# Mutating a minibinder against a Streptomycetaceae DUF1508 protein

The target, a DUF1508 domain-containing protein from Streptomycetaceae: MTGADIGEPNGTNGADNRNGRQGQAVGGGGRAGGGGTALGTRCQVAGDENGWYSWRLTASNGRVIALGAIAYPDDKACRAAFEGLCGQRARLSGGVQHTAESNGWIWRLRDADGRVQAESARAYERHSTCQAAYDRFRMLLVGLSEAEAVPWGDAN

The starting design, an 85-residue minibinder: MSREELKEALEILEMIIETIEAAGGREKALRMIVDVKEKHLKNLGFSEEWERMYRAVEEGEGAYEELLRIAKDLYRRTREELEAQ

Predicted starting complex, target first:
Amino acid sequence: MTGADIGEPNGTNGADNRNGRQGQAVGGGGRAGGGGTALGTRCQVAGDENGWYSWRLTASNGRVIALGAIAYPDDKACRAAFEGLCGQRARLSGGVQHTAESNGWIWRLRDADGRVQAESARAYERHSTCQAAYDRFRMLLVGLSEAEAVPWGDAN
Amino acid sequence: MSREELKEALEILEMIIETIEAAGGREKALRMIVDVKEKHLKNLGFSEEWERMYRAVEEGEGAYEELLRIAKDLYRRTREELEAQ
């Protein structure tokens, strides 16, 4: 995906000079990549005051979709962990669980060793809403694993 | 639906829209979305709309645009219902 990414609904990507626009419509077999280029969905890595890094996946409106549950010693390790999560999604297991602390529902995603790799950013009042949020995250992981690159965002 | 139920429905519909947008025109991804979202849409009372999404994916061509149109229309109608209360 590039400047003429998917020909974003405005169609600017099909042309140039007069012939259309600048650049070529490089949407090839990746035409669907426009969706996979996260039209607003970003994975952001940030360090805390102690020098530990974690990732978060955010929607276009800024809402946090998922939080990485593990802190990493540097930015590169954190990015590699998220990429690994996308690549190994079939070996991950997870679901919605009740939590008495918030009197609500959260979701968690675990690796084969049982370690929580990702979790919901908040508790939900209804199981169905939490299930929908978990399903969204899993579907986004599929899309990210099929995209040409993870849509990294700037640190917030 | 109560005001609270409408607010939750909007949240779920927003998640569905985001998932469709991330899939783009990839047929396999759109098919997975339809399968995964069946229960959510039916629980919200949108079985007919889910069936239209299912048929669009079965036909293939134009599925992305159709799914997105259906989901956004559901969102708009649900928001209008909430605002009318």

Every structure and binding outcome here came from a computed prediction, with nothing measured.

The site centred on a helix near the target's C-terminus, against which the binder laid its first two helices. In the middle, binder I12, M15, T19, M32, I33 and V36 covered a patch built around target A132, A133, M139 and V142, while binder H40 hydrogen-bonded to target D135. Charge pairs lined the edges. Binder E8, E11, E14 and E18 formed salt bridges with target R126, R122, R63 and R136, respectively, and binder R26 paired with target E146.

Each trial mutated the best design so far, called the reference, and was compared with it.

## Trial 1: K28R

K28R left predicted binding about where it was. The lysine, on binder helix 2, had no steady partner, and the arginine only grazed target E146. The pose shifted and binder E18 picked up a salt bridge with target R63, but to no clear benefit. The starting design remained the reference.

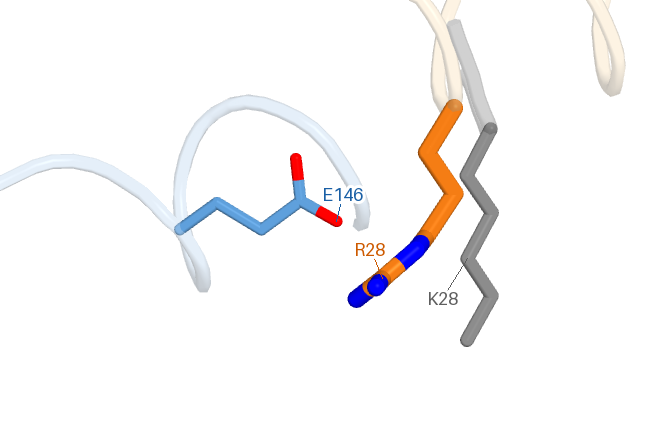
K28R beside target E146, with the old side chain in gray, the new one in orange and the target in blue. In every panel, a dashed line is a polar contact in that particular model; the description keeps to bonds found in a majority of the models.

## Trial 2: M15S

The M15S variant was predicted to lose much of its affinity for the target. M15, on binder helix 1, had rested against target A132, A133 and R136 at the centre of the site, and with serine there the binder could not be placed reliably. A short polar side chain probably could not replace the nonpolar surface that methionine supplied. M15 was retained.

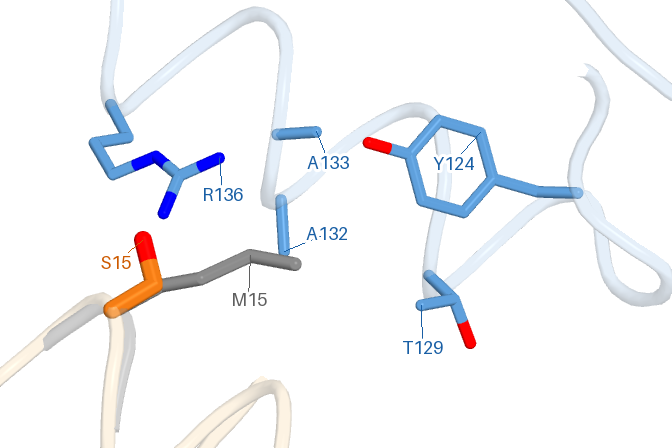
M15S laid onto the earlier design's pose, with target Y124, T129, A132, A133 and R136.

## Trial 3: R26N

With R26N, modelled binding went down sharply. R26, in the loop between the two binder helices, had formed a salt bridge with target E146, and the variant had no convincing pose. This design may have relied on that charge pair to hold one end of the interface, although an effect of asparagine on the loop itself was also possible. The mutation was dropped.

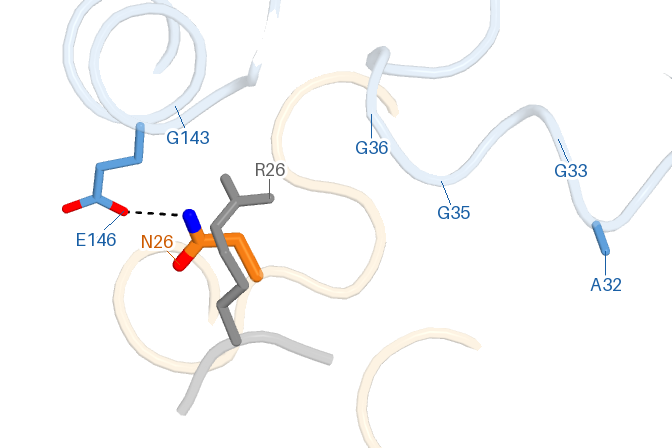
R26N with target residues including G35, G36, G143 and E146.

## Trial 4: I12N+T19D+I33Y

For I12N+T19D+I33Y, the computed result was a large loss of binding relative to the reference. Binder I12 had leaned on target A132, while T19 and I33, one from each binder helix, had met target M139. No trustworthy complex emerged for the variant. Changing polarity, charge and bulk together plausibly disturbed the central packing, but the loss could not be assigned to any one mutation. None was kept.

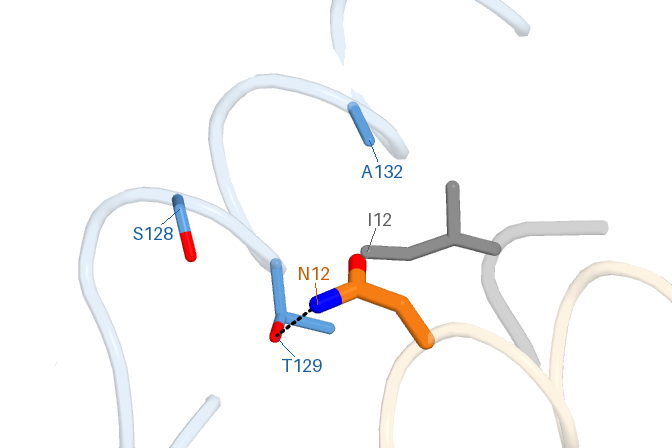
I12N with target S128, T129 and A132.

## Trial 5: A29L

A29L sent predicted binding steeply upward. The alanine, on binder helix 2, had only brushed target M139, whereas leucine reached target V142 and G143. The pose shifted, and binder R26 gained a hydrogen bond to the backbone of target G143. The larger side chain probably helped by extending the nonpolar contact along the target helix, by reseating the binder, or both. This variant became the reference.

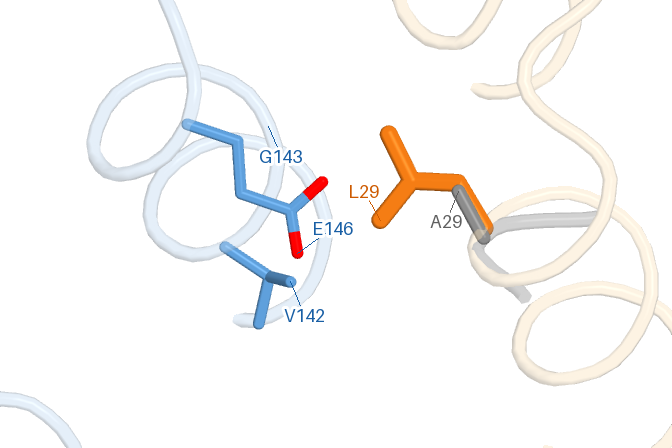
A29L with target V142, G143 and E146.

## Trial 6: M15D+E18Y+K28R

The M15D+E18Y+K28R variant was predicted to bind far more weakly than the reference. Binder M15 had sat against target A132, A133 and R136, binder E18 had paired with R136, and binder K28 had skimmed target E146. The variant gave no dependable pose. A carboxylate in place of the central methionine was a likely culprit, given M15S, though this trial did not isolate it. The reference stood.

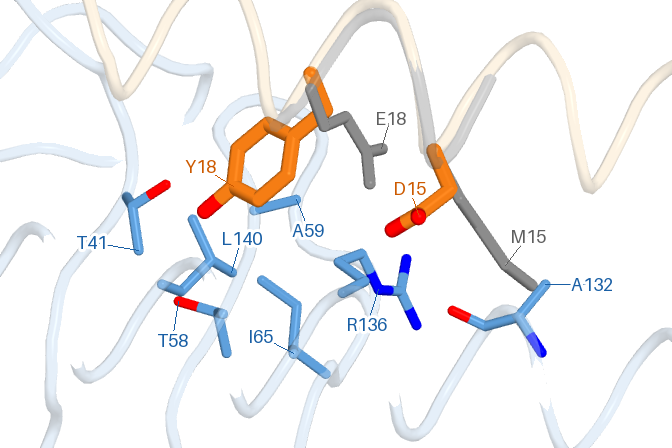
M15D+E18Y laid onto the earlier design's pose, with target residues including A59, A132, R136 and L140.

## Trial 7: M15L+E18D+V36I

Modelled binding fell a long way with M15L+E18D+V36I. Each mutation preserved chemical class but altered shape or reach: at binder M15 in the central patch, at E18 opposite target R136, and at V36 against target D135 and M139. The binder could no longer be positioned with confidence. That suggested a close steric fit somewhere among these positions, without showing where. All three mutations were discarded.

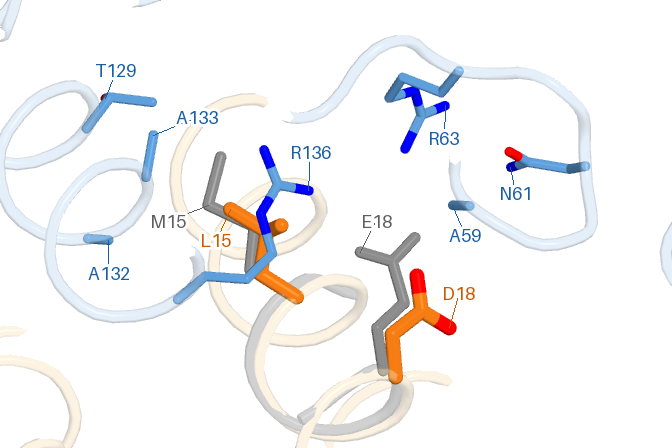
M15L+E18D laid onto the earlier design's pose, with target residues including N61, R63, A132, A133 and R136.

## Trial 8: K28R

For K28R, now alongside L29, the result was a predicted gain over the reference. Where lysine had made only glancing contact with target E146, arginine formed a salt bridge, apparently worth more than any repulsion from nearby target R89. The same mutation had been neutral in trial 1, so the pose adopted after A29L may have brought the glutamate within better reach. The reference now carried K28R+A29L.

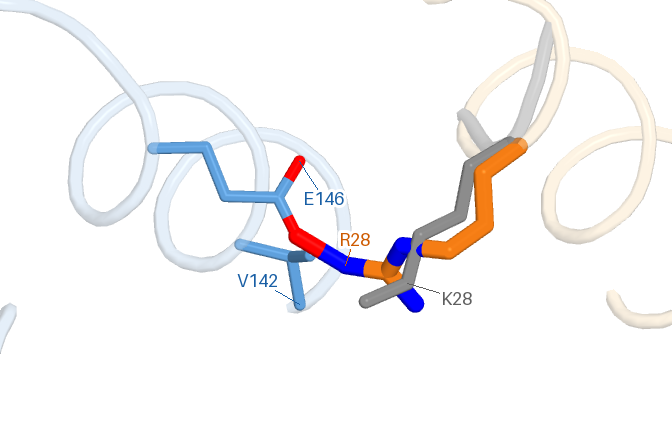
K28R with target V142 and E146, the old binder laid onto the new pose.

## Trial 9: E11Y

E11Y drove computed binding far downward. E11, on binder helix 1, had paired with target R122 and lain against target T129, and the tyrosine variant had no well-defined placement. Removing the negative charge from this arginine-rich edge could account for that, as could the bulk of the ring. The glutamate stayed.

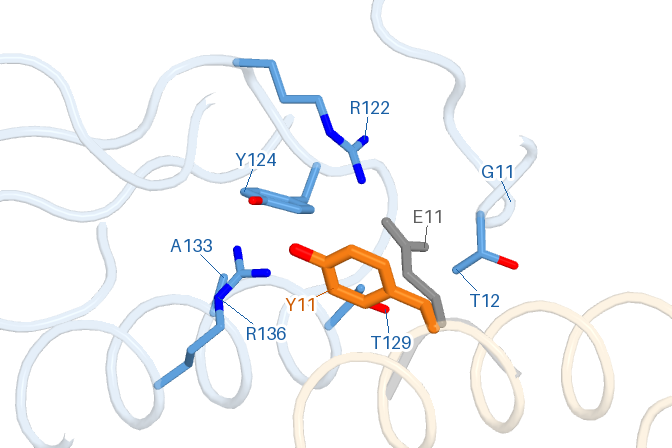
E11Y laid onto the earlier design's pose, with target residues including R122, Y124 and T129.

## Trial 10: T19L+R26S+K37F

The T19L+R26S+K37F variant was predicted to gain affinity. Binder T19 had packed only against target M139, but leucine also reached target L39 and R136. Binder S26 had no steady contact, giving up the arginine's hydrogen bond to target G143, and F37, like the lysine before it, hardly met the target.

As the pose shifted, binder A22 settled against target L39, and binder L29 left target G143 and met T37. Binder E18 exchanged its salt bridge with target R136 for a hydrogen bond to N61, and binder E8 lost its hydrogen bond to target T129. The new packing against the target loop bearing T37 and L39 offered a plausible explanation, though no mutation could be credited alone. All three entered the reference.

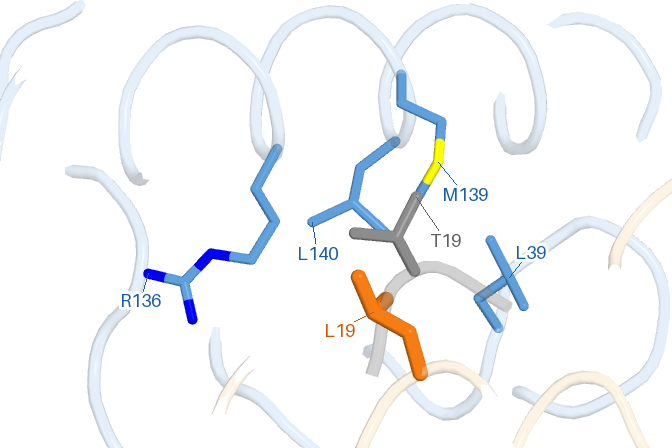
T19L with target L39, R136, M139 and L140.

## Trial 11: E14D

With E14D, predicted binding essentially stayed put. Aspartate, though one methylene shorter, preserved the salt bridge from binder helix 1 to target R63, while the pose shifted and binder M32 came off target V142. Side-chain length seemed to matter little here with the charge conserved. The reference kept E14.

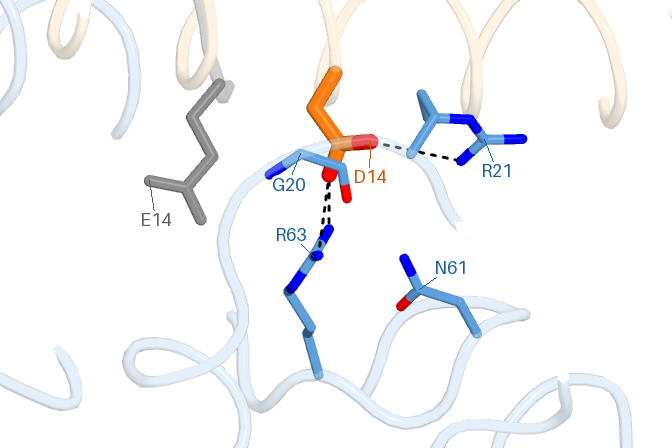
E14D with target G20, R21, N61 and R63.

## Trial 12: R28K

For R28K, the computed result was near parity with the reference. Lysine now made the salt bridge to target E146 that it had not made earlier, and binder M32 again lost target V142 as the pose moved. Arginine's advantage in trial 8 thus appeared to depend on the surrounding design. R28 remained in place.

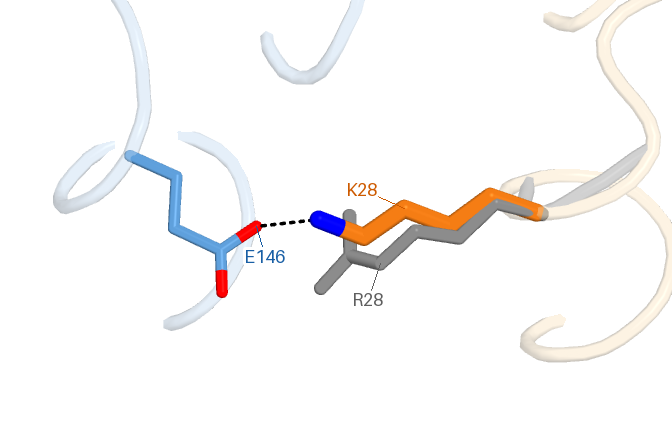
R28K with target E146, the old binder laid onto the new pose.

## Trial 13: L29G

L29G moved predicted binding in no clear direction. The leucine had packed against target T37 and L39, which glycine scarcely reached. However, binder S26 now met target G36, and binder R28 and M32 both met target T37. These neighbours may have compensated, so that a side chain that had helped greatly in trial 5 was now dispensable. The reference retained L29.

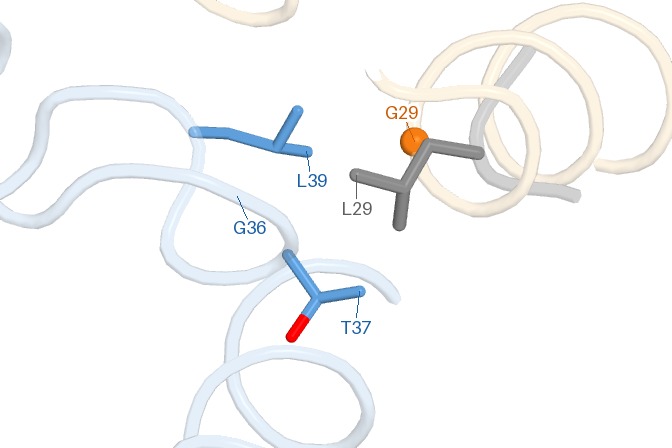
L29G with target G36, T37 and L39.

## Trial 14: R28Y

The R28Y variant was predicted to keep roughly the affinity of the reference. Tyrosine replaced the salt bridge to target E146 with a hydrogen bond and packing against the same residue, while the pose shifted and binder M32 left target V142. A positive charge at position 28 therefore seemed unnecessary in this setting. The mutation was not carried forward.

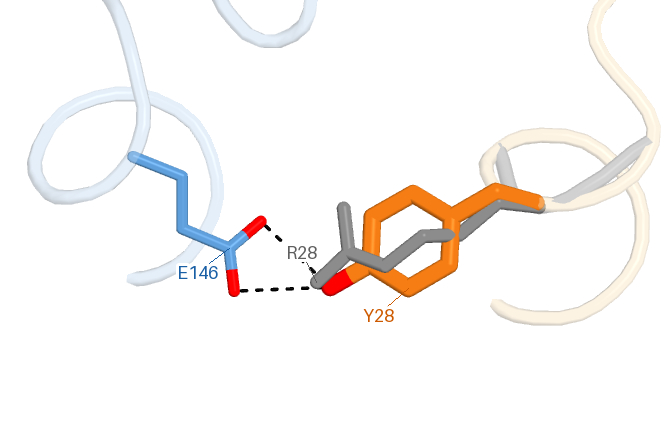
R28Y with target E146, the old binder laid onto the new pose.

## Trial 15: L19D+R28K+H40W

Modelled binding held about level with L19D+R28K+H40W. Binder D19 traded the leucine's packing against target L39, R136 and M139 for a salt bridge with R136, and binder K28 kept the pairing with target E146. On binder helix 2, W40 preserved the histidine's contacts with target Q131, A132 and D135 and added S128.

In the shifted pose, binder E8 gained hydrogen bonds and packing with target T129, while binder M15 lost target A132. Gains and losses may have cancelled. Aspartate at position 19, part of the heavy loss in trial 4, was evidently tolerable in this company. The reference was unchanged.

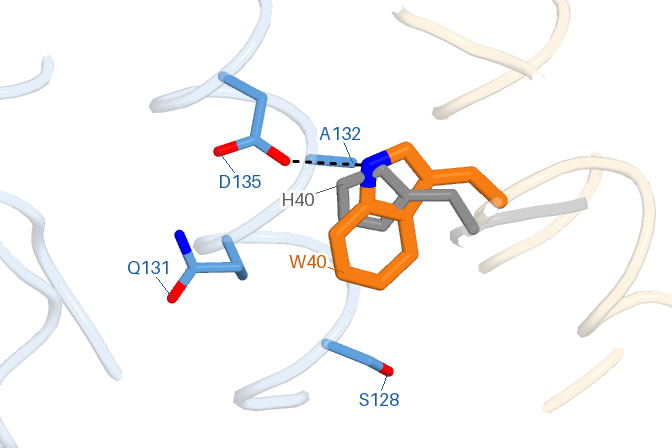
H40W with target S128, Q131, A132 and D135.

## The final design and what the target wants

The best design was that of trial 10, carrying T19L+R26S+K28R+A29L+K37F. Its interface was modelled with confidence, and its predicted binding was far better than that of the start.

Its sequence: MSREELKEALEILEMIIELIEAAGGSERLLRMIVDVFEKHLKNLGFSEEWERMYRAVEEGEGAYEELLRIAKDLYRRTREELEAQ

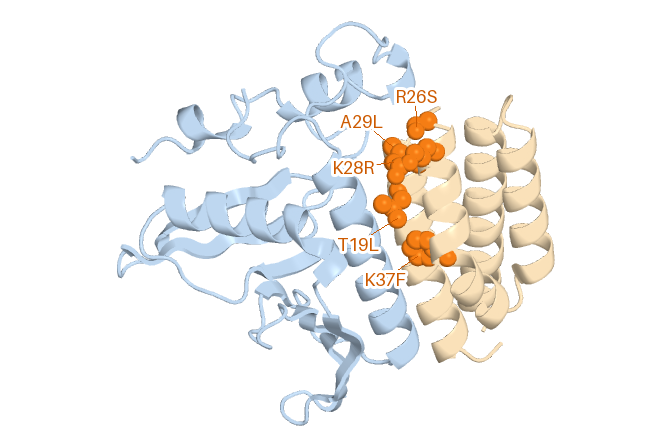
The whole final complex, with the target in pale blue, the binder in pale orange and the side chains that differ from the start as orange spheres.

The predictions favored a nonpolar centre, with binder I12, M15, L19, M32, I33 and V36 covering the target helix from A132 to V142. Methionine at 15 had the strongest support, since every variant that replaced it fared far worse, though only serine was tried alone. Binder L19, A22 and L29 extended the packing to the target loop at T37 and L39, but either leucine could be replaced when other contacts formed.

Around that centre, the predictions favored acidic residues at binder positions 8, 11 and 14, facing target R126, R122 and R63, with either acid serving at 14. Position 28 suited a partner for target E146, and in the final setting arginine, lysine and tyrosine did about equally well. Position 40 suited a ring able to hydrogen-bond to target D135.

The predictions argued against a small polar residue at 15, tyrosine at 11, and the combined changes tried at 12, 19 and 33 or at 15, 18 and 36, conservative as the latter looked. Position 26 called for care: asparagine was very costly in the starting design, whereas serine was accepted later, with other mutations and with R28 already engaging target E146.